User: The surface this minibinder covers is a patch of loops, with parts of helices and strands, on the heme ABC exporter ATP-binding protein CcmA.

Target sequence: MLTRLDIKALSLSRGERRLFNGLSFCLSAGEAAALTGANGAGKTSLLRAVAGFIRPDAGTIVFHGPEGVMEAETARRSALHLLGHHEGLKPQRTARQELGFQIEWLGGSAEAMDAAVARLKLAPLLDLETRKLSAGQRRRLSLARLVAAPRALWLLDEPLAPLDEVWRSVAAELMAEHLAGGGMVLAAVHDPLPVAARSLDLGGVR

Starting binder: VKVWVMQLDDLIIIEIIDPETGKQIQYSIDLFDDDEEERKEIIKELEDIVDKLDEGEDEAIEELEEVVERVKNK

Computed backbone of the complex, before any changes:
């Protein structure tokens, strides 16, 4: 079980443009951090680097479990959720098919899927093709995935943007429950997170 | 094969899982710097390929690798 994310002197670029240089911070069990800064400051790129999709120019990303440093590939496969703002290229699959596949792939159970479906009121949507869902409805599917397949570290890219106030309140509850259980949240946001969080302004790290 | 697809802004991640071995192969398609029209065409191409793979047409892996190579060489 992942208990801490440790980032030391991290530098990232996109193409030839330096996004930030020398970023250090630590995120421990029960903590949330909000990544702020202008578009293009590197918020999504930081999430990509933590998830292992891009290599930093310099610095380290270290994952800690109860018994010490975890191998990064193992941590990334077993301890992370990554929530992007587009949920894939399978428009003909039903919400049931995609959610079920995703939860099984991530190690969740049928019982946990049923509970998440109930919590997020997804039953009327399950037999619809994903192309027929609104952006907010697709985000509710993603939230179900987060809770049905428990992972310690949530990497969230603009998680509330497509949601109305009712579902933003539900997402806030889910984040609070995750943190209370010793989980961690690292989120790229324009608006403040609805939970207590440190602010990491990437525009101030050069 | 089984296919997981994730999109983070301009980055598309496709993971292909061999159900017999449990081995997975990850492909990254970065559409950074592509114009909007070209981006839409590549996304449409990828949707077709992913659909074929989900239906068990495993030879579509070659089509995926061709798209990955094409985007990488721009």
């Amino acid at each position: 079980m992942l208990t801490r994310l440790d980032i030391k002197a991290l530098s990232l670029s996109r193409g030839e443009r330096r996004l930030f240089n020398g970023l250090s911070f630590c995120l421990s069990a029960g903590e949330a951090a909000a990544l702020t800064g202008a578009n293009g400051a590197g918020k999504t790129s930081l999430l990509r680097a933590v998830a292992g999709f891009i290599r930093p120019d310099a610095g380290t990303i270290v994952f800690h479990g109860p018994e010490g440093v975890m191998e990064a590939e193992t941590a990334r496969r077993s301890a992370l959720h990554l929530l992007g703002h587009h949920e894939g290229l399978k428009p003909q699959r039903t919400a049931r098919q995609e959610l079920g596949f995703q939860i099984e792939w991530l190690g969740g159970s049928a019982e946990a899927m049923d509970a998440a479906v109930a919590r997020l009121k997804l039953a009327p949507l399950l037999d619809l093709e994903t192309r027929k869902l609104s952006a907010g409805q697709r985000r509710r599917l993603s939230l179900a995935r987060l809770v049905a397949a428990p992972r310690a570290l949530w990497l969230l890219d603009e998680p509330l943007a497509p949601l109305d106030e009712v579902w933003r309140s539900v997402a806030a509850e889910l984040m609070a429950e995750h943190l209370a259980g010793g989980g961690m949240v690292l989120a790229a946001v324009h608006d403040p997170l609805p939970v207590a969080a440190r602010s990491l302004d990437l525009g101030g790290v050069r | 094969v089984k296919v997981w697809v994730m999109q983070l802004d301009d980055l598309i991640i496709i993971e292909i899982i061999d159900p017999e071995t449990g081995k997975q192969i990850q492909y990254s398609i970065d559409l950074f710097d592509d114009d909007e029209e070209e981006r839409k065409e590549i996304i449409k191409e990828l949707e077709d390929i992913v659909d074929k793979l989900d239906e068990g047409e495993d030879e579509a892996i070659e089509e995926l690798e061709e798209v990955v190579e094409r985007v990488k060489n721009k």

How do they meet?

Advisor: The binder's first strand runs from the target's F101 and W105, past its H86–K90 loop, toward its F53 and R48. A binder helix also lies against that loop. All structures and outcomes here are computed predictions, not laboratory measurements. Each step mutates the template, meaning the best design so far.

User: What is the verdict on I43E?

Advisor: Neutral, by prediction, so the template stays. In the binder's helix, I43 only grazes target L89, and glutamate finds no lasting partner. There seems to be little contact to lose.

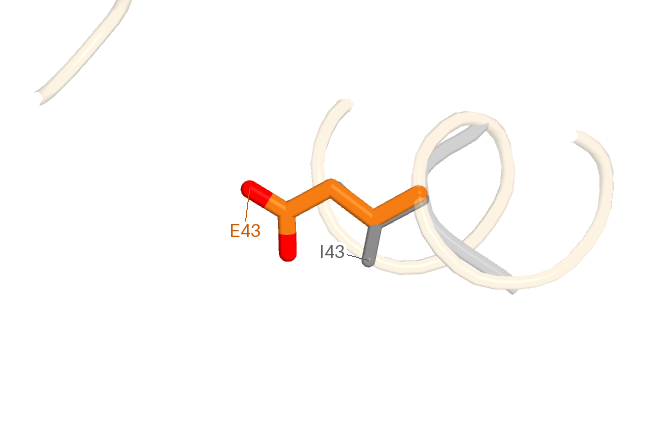
I43E with the old binder laid onto the new pose, old side chain gray and new orange; target residues, otherwise blue, are too distant to appear. Here and below, any dashes link polar atoms that lie close in one sampled model; some don't hold up in repeat predictions, and the text doesn't count them.

User: Which way does I17R shift affinity?

Advisor: Upward, in the prediction, and it enters the template. On the binder's second strand, isoleucine rests against target W105. Arginine keeps that contact and adds a hydrogen bond to the W105 backbone. Its long stem and polar tip plausibly serve both roles, outweighing the nearby positive charge of target R77.

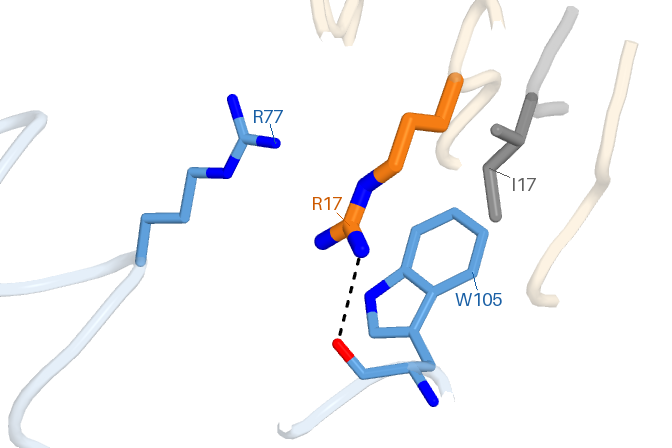
I17R with target R77 and W105.

User: Do V3P, E36L and E47Y undermine what the template does well?

Advisor: Yes, severely, according to the prediction, so they are dropped. In the template, binder V3 makes a backbone hydrogen bond to target K90, binder E47 touches target L89, and binder E36 has no stable partner. The mutant cannot be placed reliably, leaving no new contacts to interpret. Proline may disrupt the first strand, but its effect is not isolated.

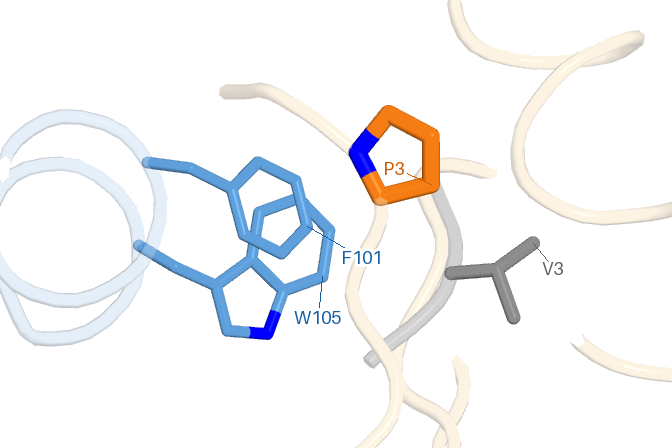
V3P with target F101 and W105.

User: Does K2E reduce affinity?

Advisor: Yes, predicted affinity falls, and K2 stays. This first-strand lysine lies against target W105, while glutamate touches both W105 and F101, so packing does not explain the decline. A negative charge may be unwelcome near target E104.

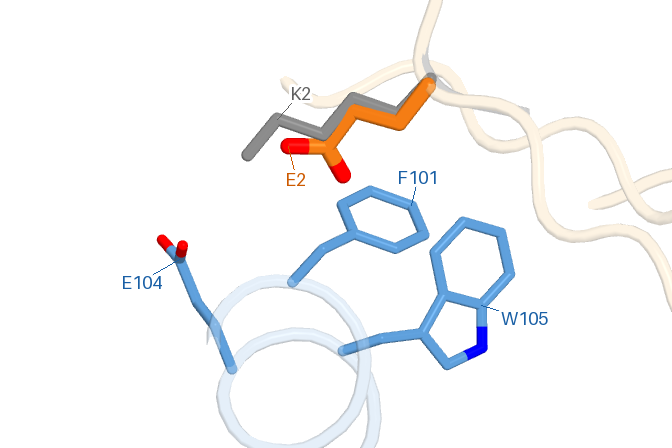
K2E with target F101, E104 and W105.

User: Would Q7N with Q26M make the binder better?

Advisor: Probably, yes; the pair is predicted to help and is carried forward. Like glutamine, binder N7 pairs backbone to backbone with target H86, and third-strand M26 keeps the contact with target F53. Nearby, binder D10 gains salt bridges to target R14 and R48, while binder D9 loses its bridge to R48. Methionine may suit the aromatic ring better, though neither mutation can be credited alone.

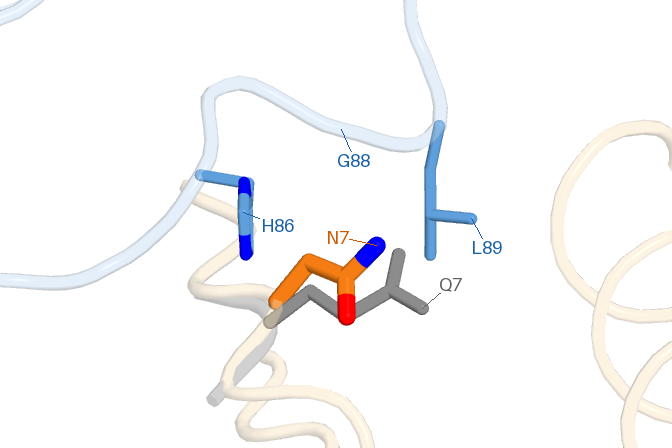
Q7N with target H86, G88 and L89.

User: What is the verdict on W4N?

Advisor: Strongly detrimental in the prediction, so it is discarded. On the first strand, W4 reaches target F101, Q102, W105, L106 and R145. Asparagine still touches the two aromatic residues and hydrogen bonds to Q102, but loses L106 and R145. A small polar group apparently cannot replace the nonpolar bulk.

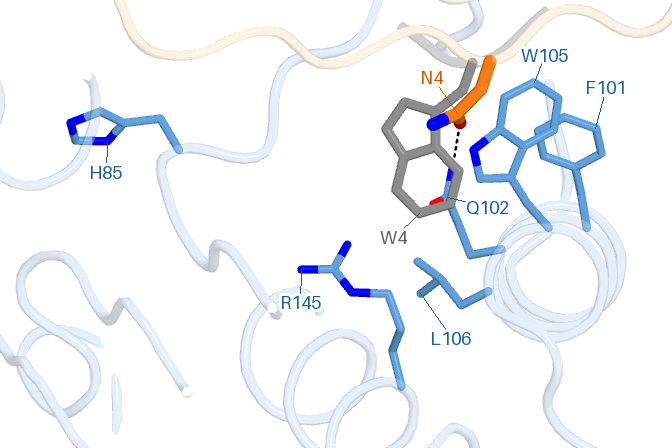
W4N with target F101, Q102, W105, L106 and R145.

User: In which direction does L11Y move affinity?

Advisor: Downward, as modelled, and the template keeps L11. At the start of the second strand, leucine leans on target R48, whereas tyrosine lies against target R14 and I54. The larger ring may fit less well between the arginines.

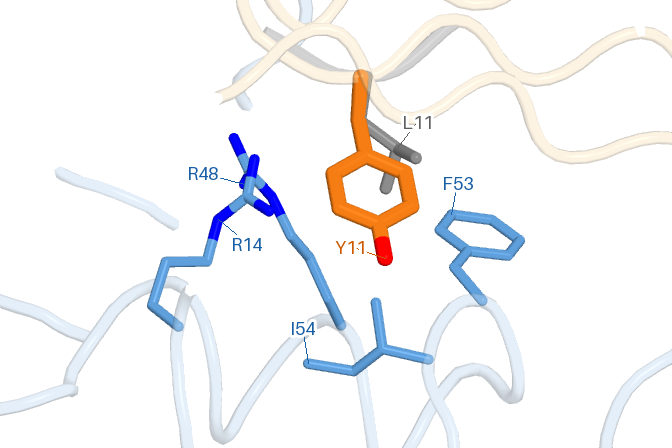
L11Y with target R14, R48, F53 and I54.

User: Do E15K, L46Q and D54S undermine the template?

Advisor: Yes, the predicted loss is large, and none is kept. Second-strand K15 retains the contact with target W105 and adds target F101 and a hydrogen bond to Q102. In the binder's helix, Q46 loses a faint contact with target L89, and S54 gives up salt bridges to target K90 and R93. Losing those bridges could matter, but three mutations and a shifted pose obscure the cause.

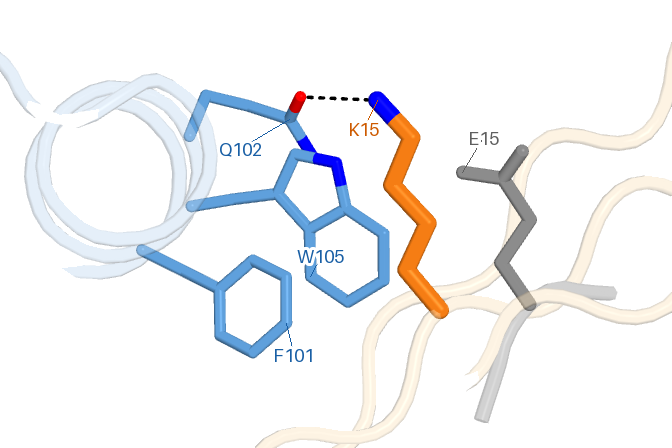
E15K with target F101, Q102 and W105.

User: Does N7V with V50A lower affinity?

Advisor: Yes, it is expected to, so the template stands. Binder V7 loses the backbone pairing with target H86 and only brushes H86 and G88. In the helix, A50 no longer reaches target K90 as valine does. Both mutations loosen contact with the same target loop, and either could be responsible.

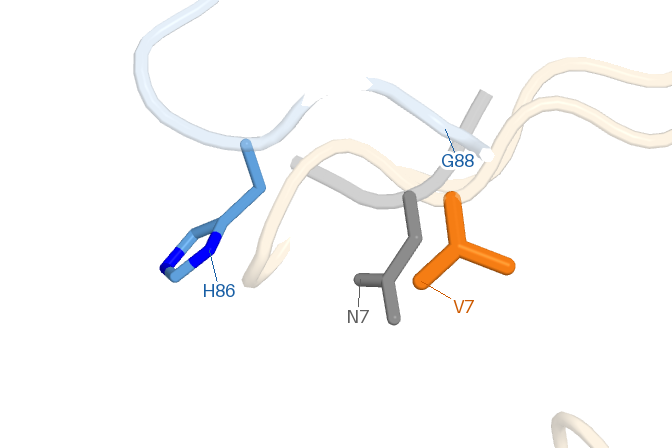
N7V with target H86 and G88.

User: Would R17M with L46Y improve the binder?

Advisor: Probably not; it looks worse in the prediction and is set aside. Binder M17 still touches target W105 but lacks arginine's hydrogen bond to its backbone. Binder Y46 loses leucine's light touch on target L89. This fits a role for arginine's polar tip without isolating it.

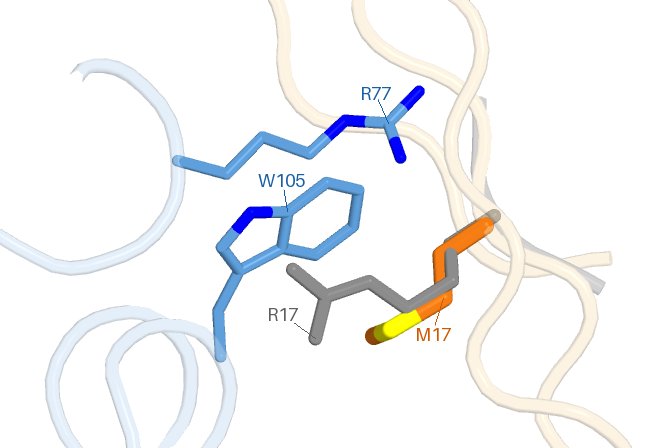
R17M with target R77 and W105.

User: What is the verdict on D10T, I16T and E47Y?

Advisor: Highly detrimental, as computed, and the template is unchanged. In the binder's loop, T10 keeps just a hydrogen bond to target R48 where aspartate bridges both R14 and R48. Binder position 16 skims target W105 either way, and binder Y47 trades target L89 for P91. The missing negative charge is a plausible contributor.

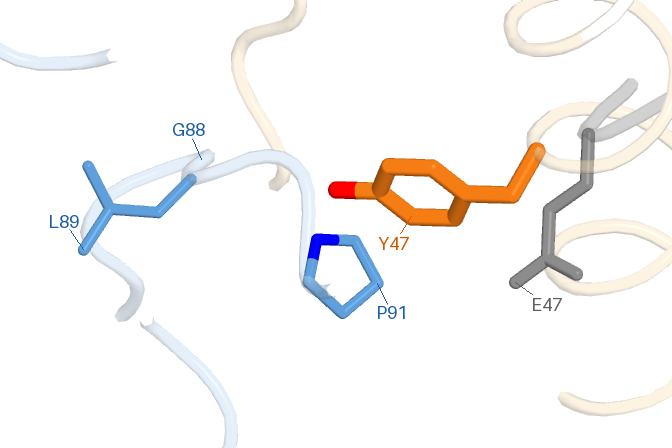
E47Y with target G88, L89 and P91.

User: Which way do W4L, E15F and D51E shift affinity?

Advisor: Upward; predicted affinity rises, and all three join the template. Binder L4 holds target F101, Q102 and W105 while giving up L106 and R145. Binder F15 touches target F53 as well as W105, where glutamate touches only W105. Binder position 51 has no lasting contact in either form.

Tryptophan is therefore dispensable at position 4 in this combination. Leucine and phenylalanine may together cover the aromatic patch better, but their contributions are not separated.

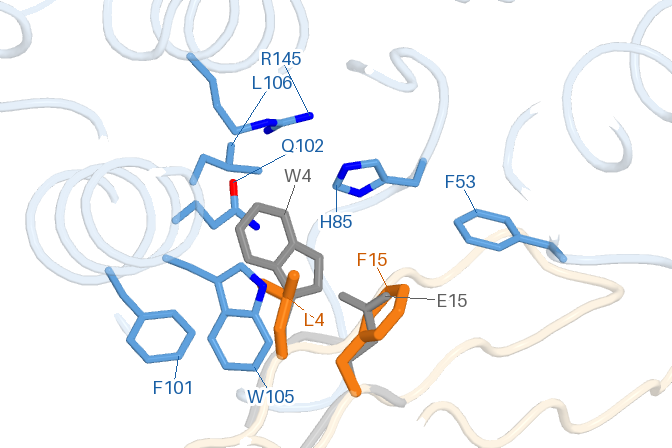
W4L and E15F with target F53, F101, Q102, W105 and their neighbors.

User: Do V3Q, L4F and D10Y undermine the template's strengths?

Advisor: Yes, heavily, by prediction, so they are rejected. Binder Q3 preserves the backbone hydrogen bond to target K90 and also rests against it. Binder F4 keeps target Q102 and W105 but loses F101. Binder Y10 loses hold of target R14 and R48 altogether. That again suggests the aspartate matters, although the fit at position 4 may also suffer.

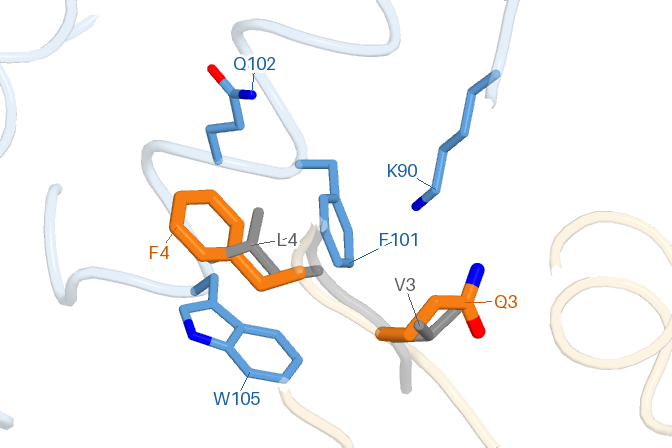
L4F and V3Q with target K90, F101, Q102 and W105.

User: Do K2V, D10K and R17I reduce affinity?

Advisor: Yes, the prediction is far worse, and none carries forward. No dependable bound arrangement emerges, so only the old contacts can be read. Binder K2 and R17 both touch target W105 in the template, and binder D10 bridges target R14 and R48. Lysine might be repelled by those arginines, while isoleucine cannot supply R17's side-chain hydrogen bond.

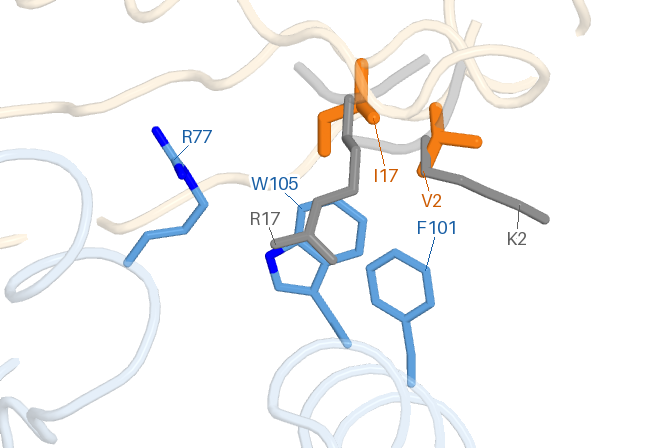
R17I and K2V with target R77, F101 and W105.

User: Would N7L with R17M make a better binder?

Advisor: Probably not; it is modelled as worse, and the template holds. Binder L7 pairs with the backbone of target E87 instead of H86 and touches L89, suggesting that the strand slips along the loop. Binder M17 contacts target F101, E104 and W105 but loses the hydrogen bond. The added packing apparently does not compensate.

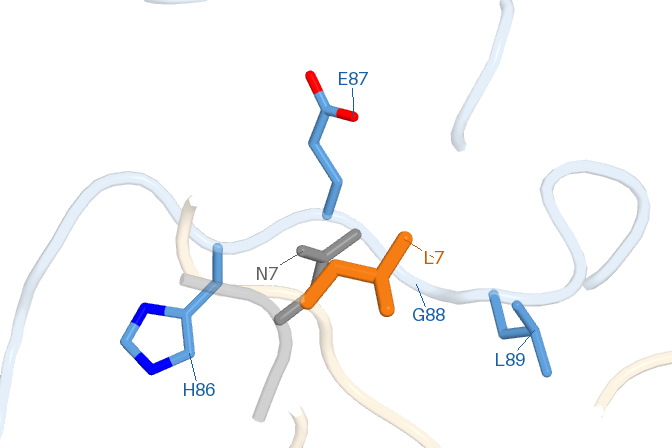
N7L with target H86, E87, G88 and L89.

User: What is the verdict on L4V with I16H?

Advisor: Detrimental by a wide predicted margin, so both are dropped. Binder V4 reaches only target W105, losing F101 and Q102, while binder H16 grazes W105 much as isoleucine does. Valine may be too short for this site, though histidine could also disturb the binder's own packing.

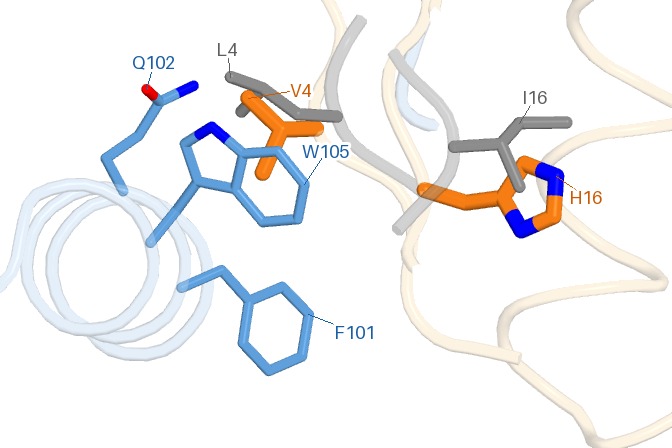
L4V and I16H with target F101, Q102 and W105.

User: Where do D10E and L46V take affinity?

Advisor: Downward, in the prediction, leaving the template as it is. Binder E10 keeps the salt bridges to target R14 and R48 but loses the backbone hydrogen bond with R14. Binder V46 scarcely reaches target L89, which leucine contacts in this template, and binder D54 loses its bridge to target R93. Charge alone may be insufficient at position 10, or the smaller helix residue may be the cost.

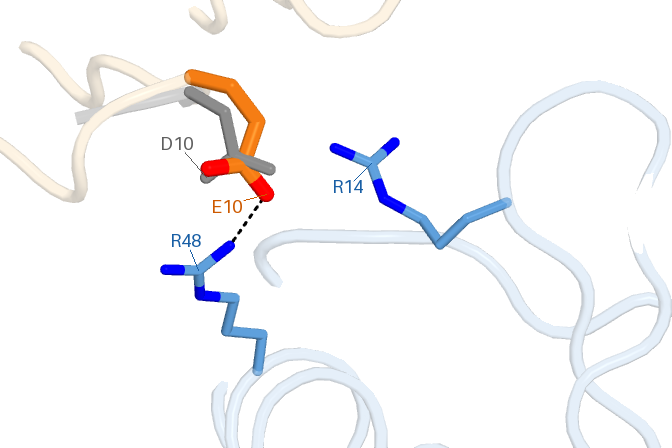
D10E with target R14 and R48.

User: Does I13V undermine the template?

Advisor: No, it is predicted to keep pace, and the template retains I13. Either second-strand residue sits against target F53, so this contact seems to tolerate a slightly smaller nonpolar group.

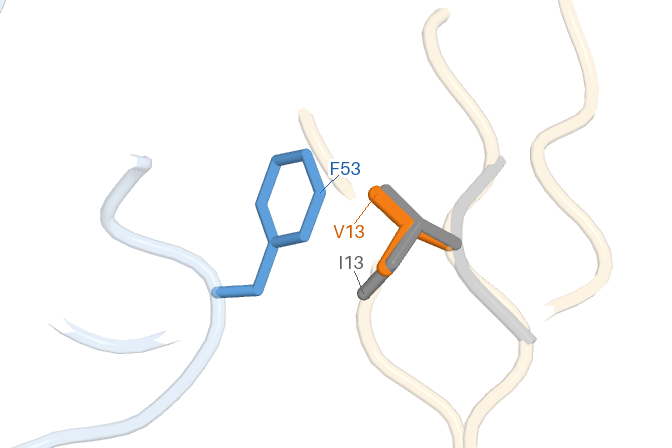
I13V with target F53.

User: Which design is best overall, and what does this target want?

Advisor: The best carries I17R, Q7N, Q26M, W4L, E15F and D51E. It is predicted to be far better than the start, with a confidently modelled interface.

Final binder: VKVLVMNLDDLIIIFIRDPETGKQIMYSIDLFDDDEEERKEIIKELEDIVEKLDEGEDEAIEELEEVVERVKNK

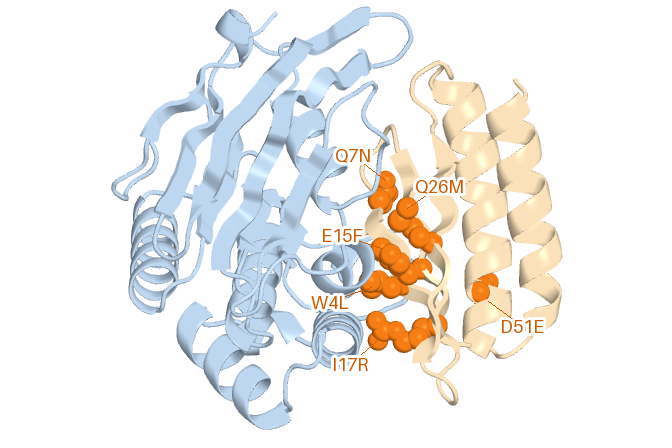
The final complex, with the target pale blue, the binder pale orange and side chains that differ from the start as orange spheres.

The predictions favor nonpolar coverage of target F53, F101 and W105, supplied by binder L4, M6, I13, F15 and M26. Position 4 appears to need both hydrophobicity and the right shape: tryptophan serves, as does leucine alongside F15, whereas asparagine and combinations containing valine or phenylalanine fare much worse. Position 13 accepts valine. Beside target W105, arginine at binder position 17 offers packing plus a hydrogen bond, and it is the only gain traced to a single mutation.

They also favor aspartate at binder position 10, facing target R14 and R48. Every replacement fares worse, though always in company with other mutations. Along the target's H86–R93 loop, the favored design keeps backbone hydrogen bonds from binder V3 and N7, nonpolar contacts from binder L46 and V50, and salt bridges from binder D54.

In the binder, the predictions argue against glutamate at position 2 and tyrosine at 11. With less certainty, because the mutations come in groups, they also discourage proline at 3, valine or leucine at 7, and removing the negative charge at 10 or 54.